The target was N-(5'-phosphoribosyl)anthranilate isomerase from Bacillota.

Target sequence: MAMIKICGLREMEEIGALNRLKPDFAGFVFARSSARYISPQKAEELRKKLCTGIRSVGVFRDSTPEEIEYVTEHCHVDLVQLHGHEGNDMIRRLQKKYRVIRGLAIERESDIRLAEQSPADYILLDHGAGGTGETFDWSLLQSCRRPFFLAGGLGPDNVAQAIQETGAAVVDASSLLETAGRKDPRKMEAFVREARTCRRKSRTYSRKEGTDGEESLVRENQ

Starting minibinder sequence: MEILRDPEDRRKFFTTLRWFFLYYRFLLRNGRRVSMREAFDEFRRRMGDPEEEKYFRAIERLLFGE

Co-folded model of the target and the binder:
Amino acid sequence: MAMIKICGLREMEEIGALNRLKPDFAGFVFARSSARYISPQKAEELRKKLCTGIRSVGVFRDSTPEEIEYVTEHCHVDLVQLHGHEGNDMIRRLQKKYRVIRGLAIERESDIRLAEQSPADYILLDHGAGGTGETFDWSLLQSCRRPFFLAGGLGPDNVAQAIQETGAAVVDASSLLETAGRKDPRKMEAFVREARTCRRKSRTYSRKEGTDGEESLVRENQ
Amino acid sequence: MEILRDPEDRRKFFTTLRWFFLYYRFLLRNGRRVSMREAFDEFRRRMGDPEEEKYFRAIERLLFGE
């Protein structure tokens, strides 16, 4: 089974549902250009209310490494996600202290090759413009030989298909879990249910040992 | 003053104030030559959220007399 990330958290009311559903990751967006931006001080308050089993992710776009370290250290988020034009030197610097997720836009198969070569601890593959909420041609991901987070247009109605077609290690959703700009508990619950009842190994996924992050997720359901 | 009467507002006020002082220290550690007022204005602009404006205004009044 795939791990689950719910991103773009902005309100305390959303944390209660999150804590009941216990996704593997919770994302806070620190990019000011994002509609889901949250101030670091507000994010700290929300993070303090997260259950200990949920790992927090700070999402940045083209911030300096000093600013990333400042926010991450004081919010106490567990991981750093870079979703801008950050280079490998930035990734390697941050990896001295943090686990790093590198978010990349995928438009063509050559982008998969570049993603595979990233020094980041994890890669996250998204539709070209990133964060648009639109899905893309998942057949491009068939050749990816590295575990990945899948983002872009995921919601309750398509997450099972996404897992079956791509073999994603983690499925990441934001806007399609919202109603009127806020996370909707019913949509969150449906998303989590659909992702967890989809058995990647029993449906279509065939993978090599040690390269599939989902192996650790599906331990008890085999 | 009034903002400090509500427990939730009081908590958010002090959280925001603490983050401001952390930001001021961050700027100084990175070689910036800024006054406290300049640091506050930058913090409000770069790290703030529109929903937090009442806390920024209260802090501004407290620290600078408005």
């Amino acid at each position: 089974m795939a791990m689950i990330k719910i991103c773009g958290l902005r309100e305390m009311e959303e944390i209660g549902a999150l804590n009941r559903l216990k996704p593997d990751f919770a994302g806070f967006v620190f990019a000011r250009s994002s509609a889901r931006y949250i101030s670091p001080q507000k994010a700290e308050e929300l993070r303090k209310k997260l259950c200990t089993g949920i790992r927090s992710v700070g999402v940045f776009r083209d911030s300096t490494p000093e600013e990333i370290e400042y926010v991450t250290e004081h919010c106490h988020v567990d991981l750093v996600q870079l979703h801008g034009h950050e280079g490998n030197d930035m990734i390697r610097r941050l990896q001295k202290k943090y686990r790093v997720i590198r978010g990349l836009a995928i438009e063509r198969e050559s982008d998969i090759r570049l993603a595979e070569q990233s020094p980041a601890d994890y890669i996250l593959l998204d539709h070209g413009a990133g964060g648009t909420g639109e899905t893309f041609d998942w057949s491009l991901l068939q050749s990816c030989r590295r575990p990945f987070f899948l983002a872009g247009g995921l919601g309750p109605d398509n997450v099972a298909q996404a897992i079956q077609e791509t073999g994603a290690a983690v499925v990441d959703a934001s806007s399609l879990l919202e109603t009127a700009g806020r996370k909707d508990p019913r949509k969150m619950e449906a998303f989590v249910r659909e992702a967890r009842t989809c058995r990647r190994k029993s449906r279509t996924y065939s993978r090599k040992e040690g390269t599939d992050g989902e192996e650790s997720l599906v331990r008890e359901n085999q | 003053m009034e903002i400090l009467r509500d427990p939730e507002d009081r908590r958010k006020f002090f959280t925001t104030l603490r983050w401001f002082f952390l930001y001021y220290r961050f700027l100084l550690r990175n070689g910036r030559r800024v006054s406290m007022r300049e640091a506050f204005d930058e913090f409000r602009r770069r790290m703030g959220d529109p929903e937090e404006e009442k806390y920024f205004r209260a802090i501004e009044r407290l620290l600078f007399g408005e």

All structures and outcomes reported here were computed rather than measured, and remain plausible but untested predictions.

The first round changed tryptophan 19, in the binder's first helix, to isoleucine. The tryptophan lay against target residues Pro40, Gln41, Glu44, Tyr70, His74 and Cys75, with a hydrogen bond to Glu44 and a backbone hydrogen bond to Tyr70. Predicted binding was much weaker, and the starting design remained the current lead. The variant could not be placed reliably on the target, probably because a short, branched side chain could not fill the space occupied by a broad aromatic ring.

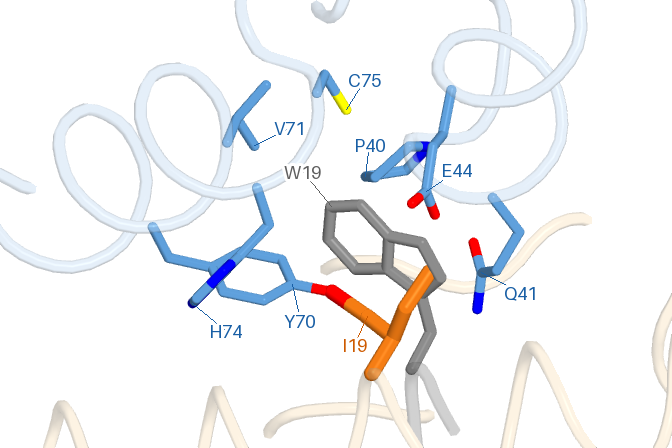
Tryptophan 19 (gray) to isoleucine (orange), with target residues in blue, including Pro40, Glu44, Tyr70 and His74. These views use one predicted model apiece and draw its polar contacts as dashes; the text follows the consensus of the predictions, so the two can differ.

Round two combined threonine 16 to glutamate with arginine 18 to glycine, both in the first helix. Thr16 only grazed target Gln41, while Arg18 formed a salt bridge with target Glu44 near the like-charged Lys48. The pair was predicted to destabilize the complex severely, leaving no dependable binding geometry. Losing the bridge and putting a flexible glycine in a helix may both have hurt, although neither mutation was tested alone.

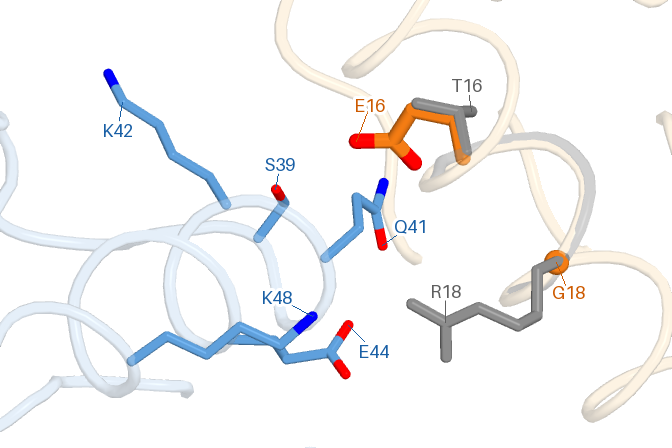
Threonine 16 to glutamate and arginine 18 to glycine, overlaid on the earlier pose beside target Gln41, Glu44 and Lys48.

Further along that helix, round three changed leucine 22 to isoleucine and phenylalanine 26 to tyrosine. Leu22 rested on target His74, and Phe26 on target Glu66, Glu67 and Tyr70. Predicted binding fell sharply, and the binder's position became uncertain. Both mutations were conservative, which suggested that this helix face tolerated either branching near the backbone or the added hydroxyl poorly, or perhaps both.

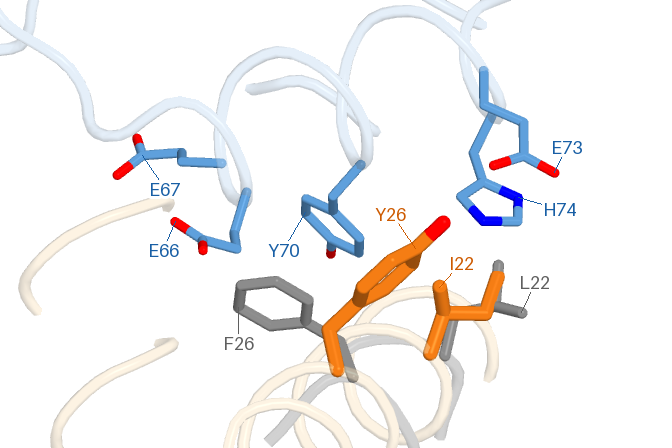
Leucine 22 to isoleucine and phenylalanine 26 to tyrosine, near target Glu66, Glu67, Tyr70 and His74.

In round four, the mutation was aspartate 49 to glutamate, in the loop between the binder's second and third helices. The aspartate formed a salt bridge with target Arg10. Predicted binding was much stronger, and this variant became the current lead. Glu49 kept the bridge, settled against target Tyr37, Ile38 and Ser39, and hydrogen-bonded to the Ser39 backbone. The extra methylene apparently let the carboxylate reach further along this target loop. Elsewhere, binder Glu51 gained contact with target Lys42, while binder Arg46 and Met47 lost backbone hydrogen bonds to target Arg32 and Gln41, respectively.

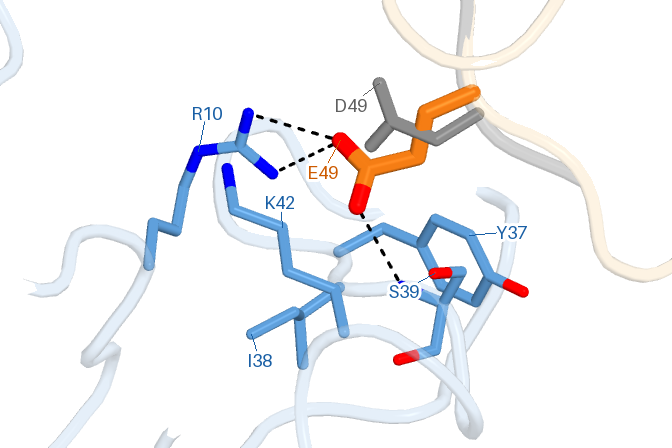
Aspartate 49 to glutamate, with target Arg10, Tyr37, Ile38 and Ser39.

Round five changed phenylalanine 26 to leucine, removing the ring that lay against target Glu66 and Tyr70. The result was a large predicted destabilization. Leu26 touched target Glu69 and Tyr70, and other contacts shifted, with binder Thr15 no longer resting on target Glu45. A flat ring may have been needed to seat this end of the helix.

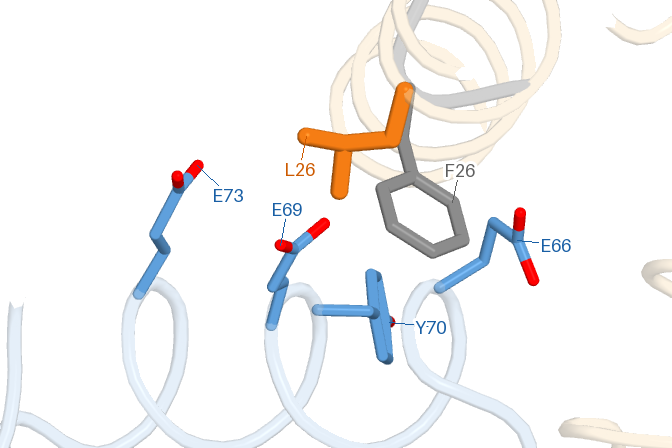
Phenylalanine 26 to leucine, with the old binder overlaid on the new pose near target Glu66, Glu69 and Tyr70.

Round six took arginine 46 to leucine in the second helix, where the arginine formed a salt bridge with target Glu67. Predicted binding was far weaker than for the current lead. Leu46 made a backbone hydrogen bond to target Arg32, but its nonpolar side chain offered Glu67 no polar partner, which probably explained the loss.

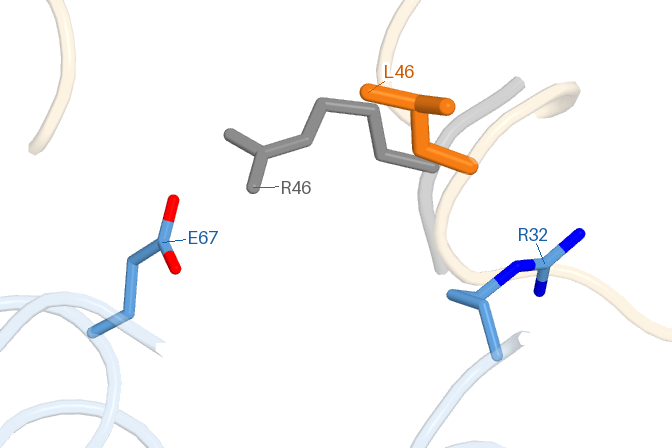
Arginine 46 to leucine, with target Arg32 and Glu67.

In round seven, tyrosine 23 to threonine altered a first-helix residue that leaned on target Tyr70. This was predicted to destabilize the complex greatly, and no credible arrangement of the partners emerged. Threonine was presumably too short to replace the contact between the aromatic side chains.

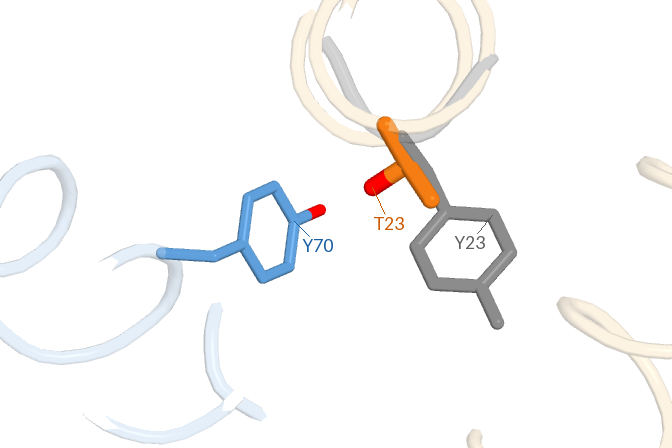
Tyrosine 23 to threonine, overlaid on the earlier pose beside target Tyr70.

Round eight changed glutamate 49 to phenylalanine, at the loop position that engaged target Arg10 and Tyr37 through Ser39. Predicted binding weakened drastically, and the binder could not be positioned with confidence. The bulky ring could supply neither the salt bridge nor the hydrogen bond, and may also have crowded the target loop.

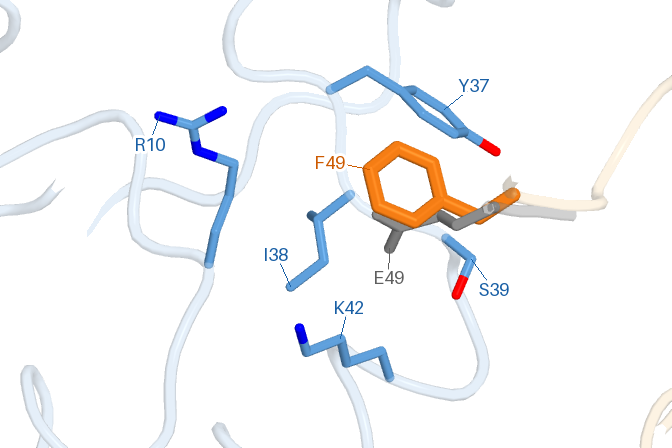
Glutamate 49 to phenylalanine, with target Arg10, Tyr37, Ile38 and Ser39.

Arginine 46 to histidine, in round nine, again replaced the salt-bridge partner of target Glu67. Predicted binding was essentially unchanged, and the current lead kept its arginine. His46 lay against Glu67 and hydrogen-bonded to it, also making a backbone hydrogen bond to target Arg32. Together with the leucine result, this implied that a hydrogen-bond donor for Glu67 could stand in for a full salt bridge.

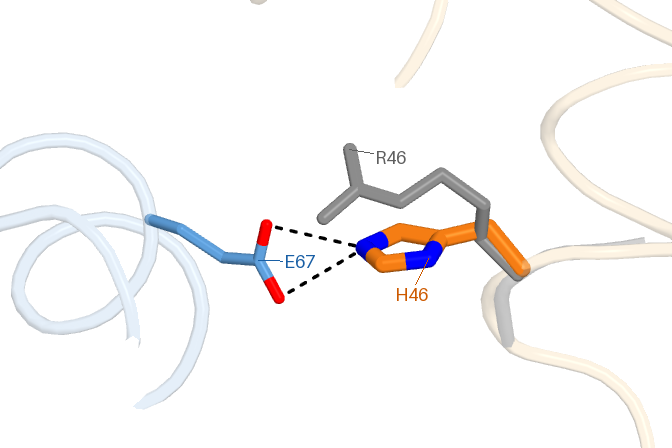
Arginine 46 to histidine, beside target Glu67.

Round ten paired leucine 22 to valine with glutamate 49 to methionine. Leu22 touched target His74, while Glu49 bonded to target Arg10 and the Ser39 backbone. Together the mutations were predicted to be strongly destabilizing. Val22 contacted target Tyr70 and His74, and Met49 still lay along target Tyr37 through Ser39, but without either polar interaction. The missing carboxylate was a plausible cause, though the valine could have contributed.

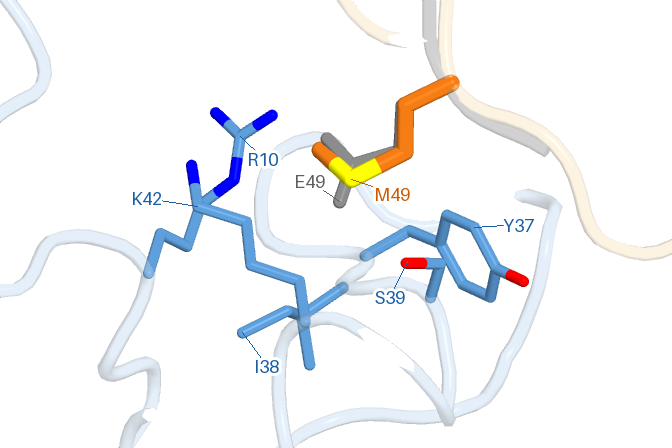
Glutamate 49 to methionine, with target Arg10, Tyr37, Ile38 and Ser39.

Round eleven changed glutamate 49 to arginine, reversing the charge that faced target Arg10. Much weaker predicted binding followed. The binder adopted a different pose, in which Arg49 formed a salt bridge with target Asp121, hydrogen-bonded to the backbone of target Tyr98 and sat against the like-charged Arg99. Repulsion from Arg10 probably disfavored the original site.

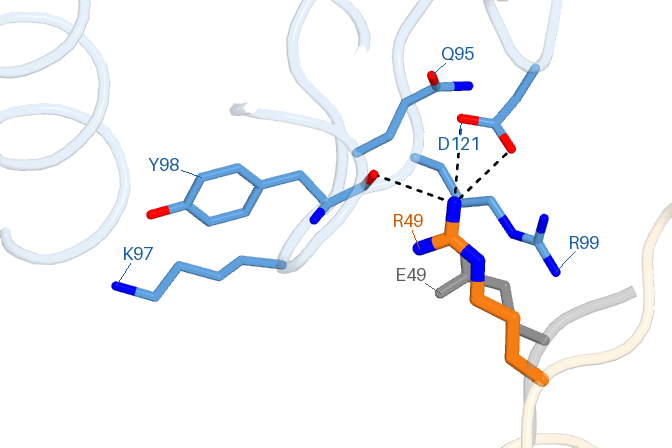
Glutamate 49 to arginine, with the old binder overlaid on the new pose near target Tyr98, Arg99 and Asp121.

In the second helix, round twelve introduced phenylalanine 40 to leucine and methionine 47 to phenylalanine. Phe40 had no consistent contact with the target, whereas Met47 touched target Pro40 and made a backbone hydrogen bond to target Tyr37. The pair was predicted to stabilize the complex, and both mutations joined Glu49 in the current lead. Phe47 retained the methionine's contacts, reached target Glu67 and Tyr70, and added a backbone hydrogen bond to target Arg32, although binder Phe26 lost touch with Glu67. The ring likely filled the space between Pro40 and Tyr70 more fully. Leu40 made no lasting target contact, but an indirect contribution could not be excluded.

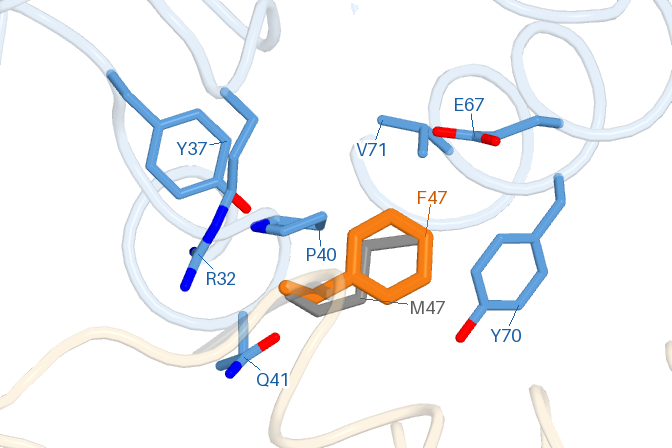
Methionine 47 to phenylalanine, among target Arg32, Tyr37, Pro40, Glu67 and Tyr70.

Round thirteen changed asparagine 30 to arginine, at a first-helix position that only brushed target Glu66. Predicted binding stayed about level, and the mutation was not retained. Arg30 lay against Glu66 and formed a salt bridge with it. At the rim of the interface, the cost of desolvating and ordering a long side chain may have cancelled that gain.

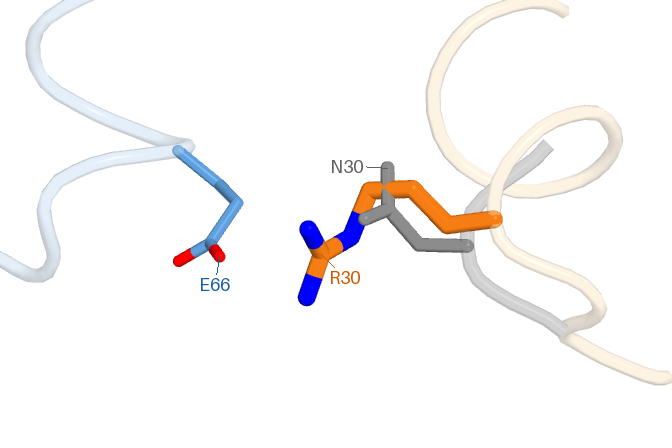
Asparagine 30 to arginine, beside target Glu66.

Round fourteen combined phenylalanine 26 to glutamine with phenylalanine 47 to leucine. Both rings contacted target Tyr70, with Phe26 also touching target Glu66, and Phe47 target Pro40 and Glu67. The complex was predicted to be far less stable, with no well-defined pose. Loss of aromatic packing around Tyr70 was the likely reason, but the share of each mutation was unknown.

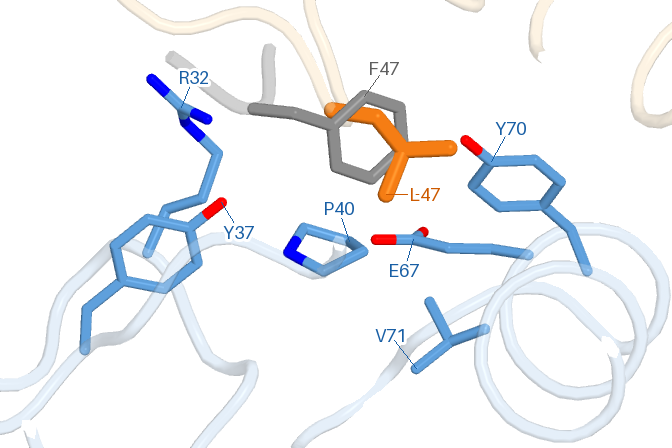
Phenylalanine 47 to leucine, among target Pro40, Glu67 and Tyr70.

In round fifteen, arginine 44 to lysine altered a second-helix residue in only glancing contact with target Arg32. There was no appreciable change in predicted binding, so the current lead stood. Lys44 made no persistent target contact, consistent with a position that contributed little to the interface.

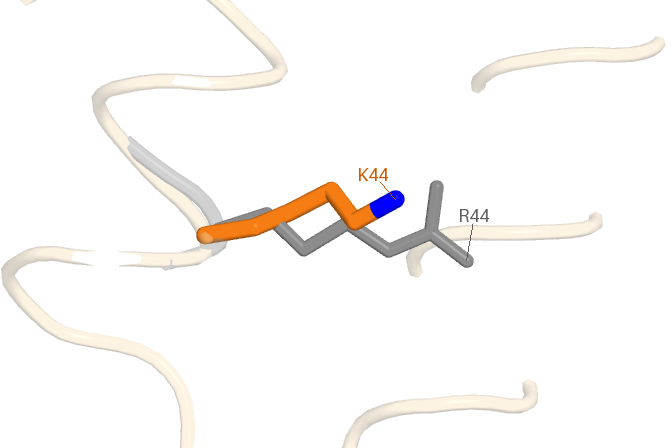
Arginine 44 to lysine, with no target residue near enough to be drawn.

Round sixteen changed tryptophan 19 to phenylalanine. In the current lead, the tryptophan sat among target Pro40, Gln41, Glu44, Tyr70, Val71, His74 and Cys75, and hydrogen-bonded to Glu44. Predicted binding was stronger, and the mutation was kept. Phe19 preserved most of that packing and the backbone hydrogen bond to Tyr70, but gave up the bond to Glu44 and the packing against Tyr70 and Val71. The contacts alone did not explain the gain. Set beside the isoleucine result, it suggested that aromatic shape mattered more here than the indole's hydrogen bond.

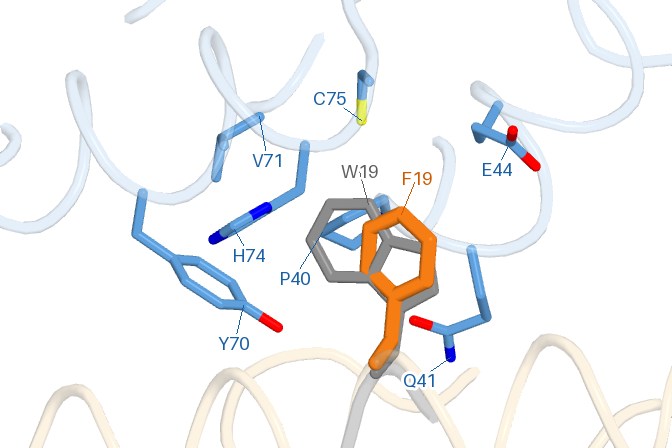
Tryptophan 19 to phenylalanine, among target Pro40, Gln41, Glu44, Tyr70, His74 and Cys75.

The best design overall carried tryptophan 19 to phenylalanine, phenylalanine 40 to leucine, methionine 47 to phenylalanine and aspartate 49 to glutamate. Its interface was modelled with confidence, and its predicted binding was much stronger than that of the starting design.

Final sequence: MEILRDPEDRRKFFTTLRFFFLYYRFLLRNGRRVSMREALDEFRRRFGEPEEEKYFRAIERLLFGE

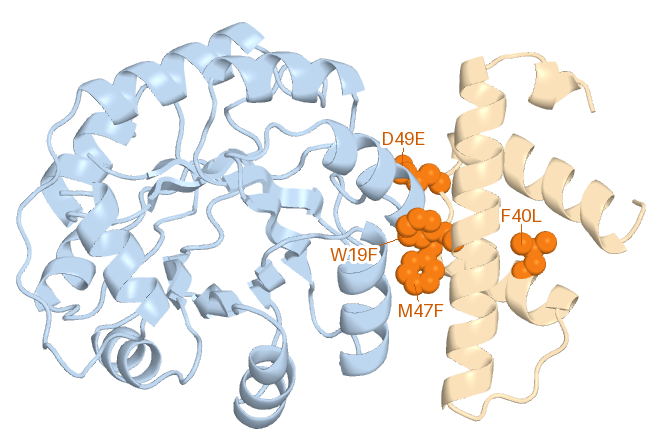
The whole final complex, with the target in pale blue, the binder in pale orange and the side chains that differ from the start as orange spheres.

Against this target, the predictions favored an aromatic core bordered by polar partners. The core comprised binder Phe19 against target Pro40, His74 and Cys75, and binder Tyr23, Phe26 and Phe47 around target Tyr70, although Phe47 was only ever tested alongside Leu40. The clearest preference was for glutamate at binder position 49, charged to pair with target Arg10 and long enough to reach the Ser39 backbone. Position 46 favored a donor for target Glu67, either arginine or histidine. Binder Arg11, Thr15, Arg18, Glu51 and Glu52 supplied polar contacts along target Ser39 through Glu45, and binder Leu22 covered target His74, but none was varied alone. The predictions argued against replacing the core rings with smaller aliphatic or polar side chains, putting leucine at position 46, or removing or reversing the charge at position 49, and they offered no clear reward for the peripheral mutations at positions 30 and 44.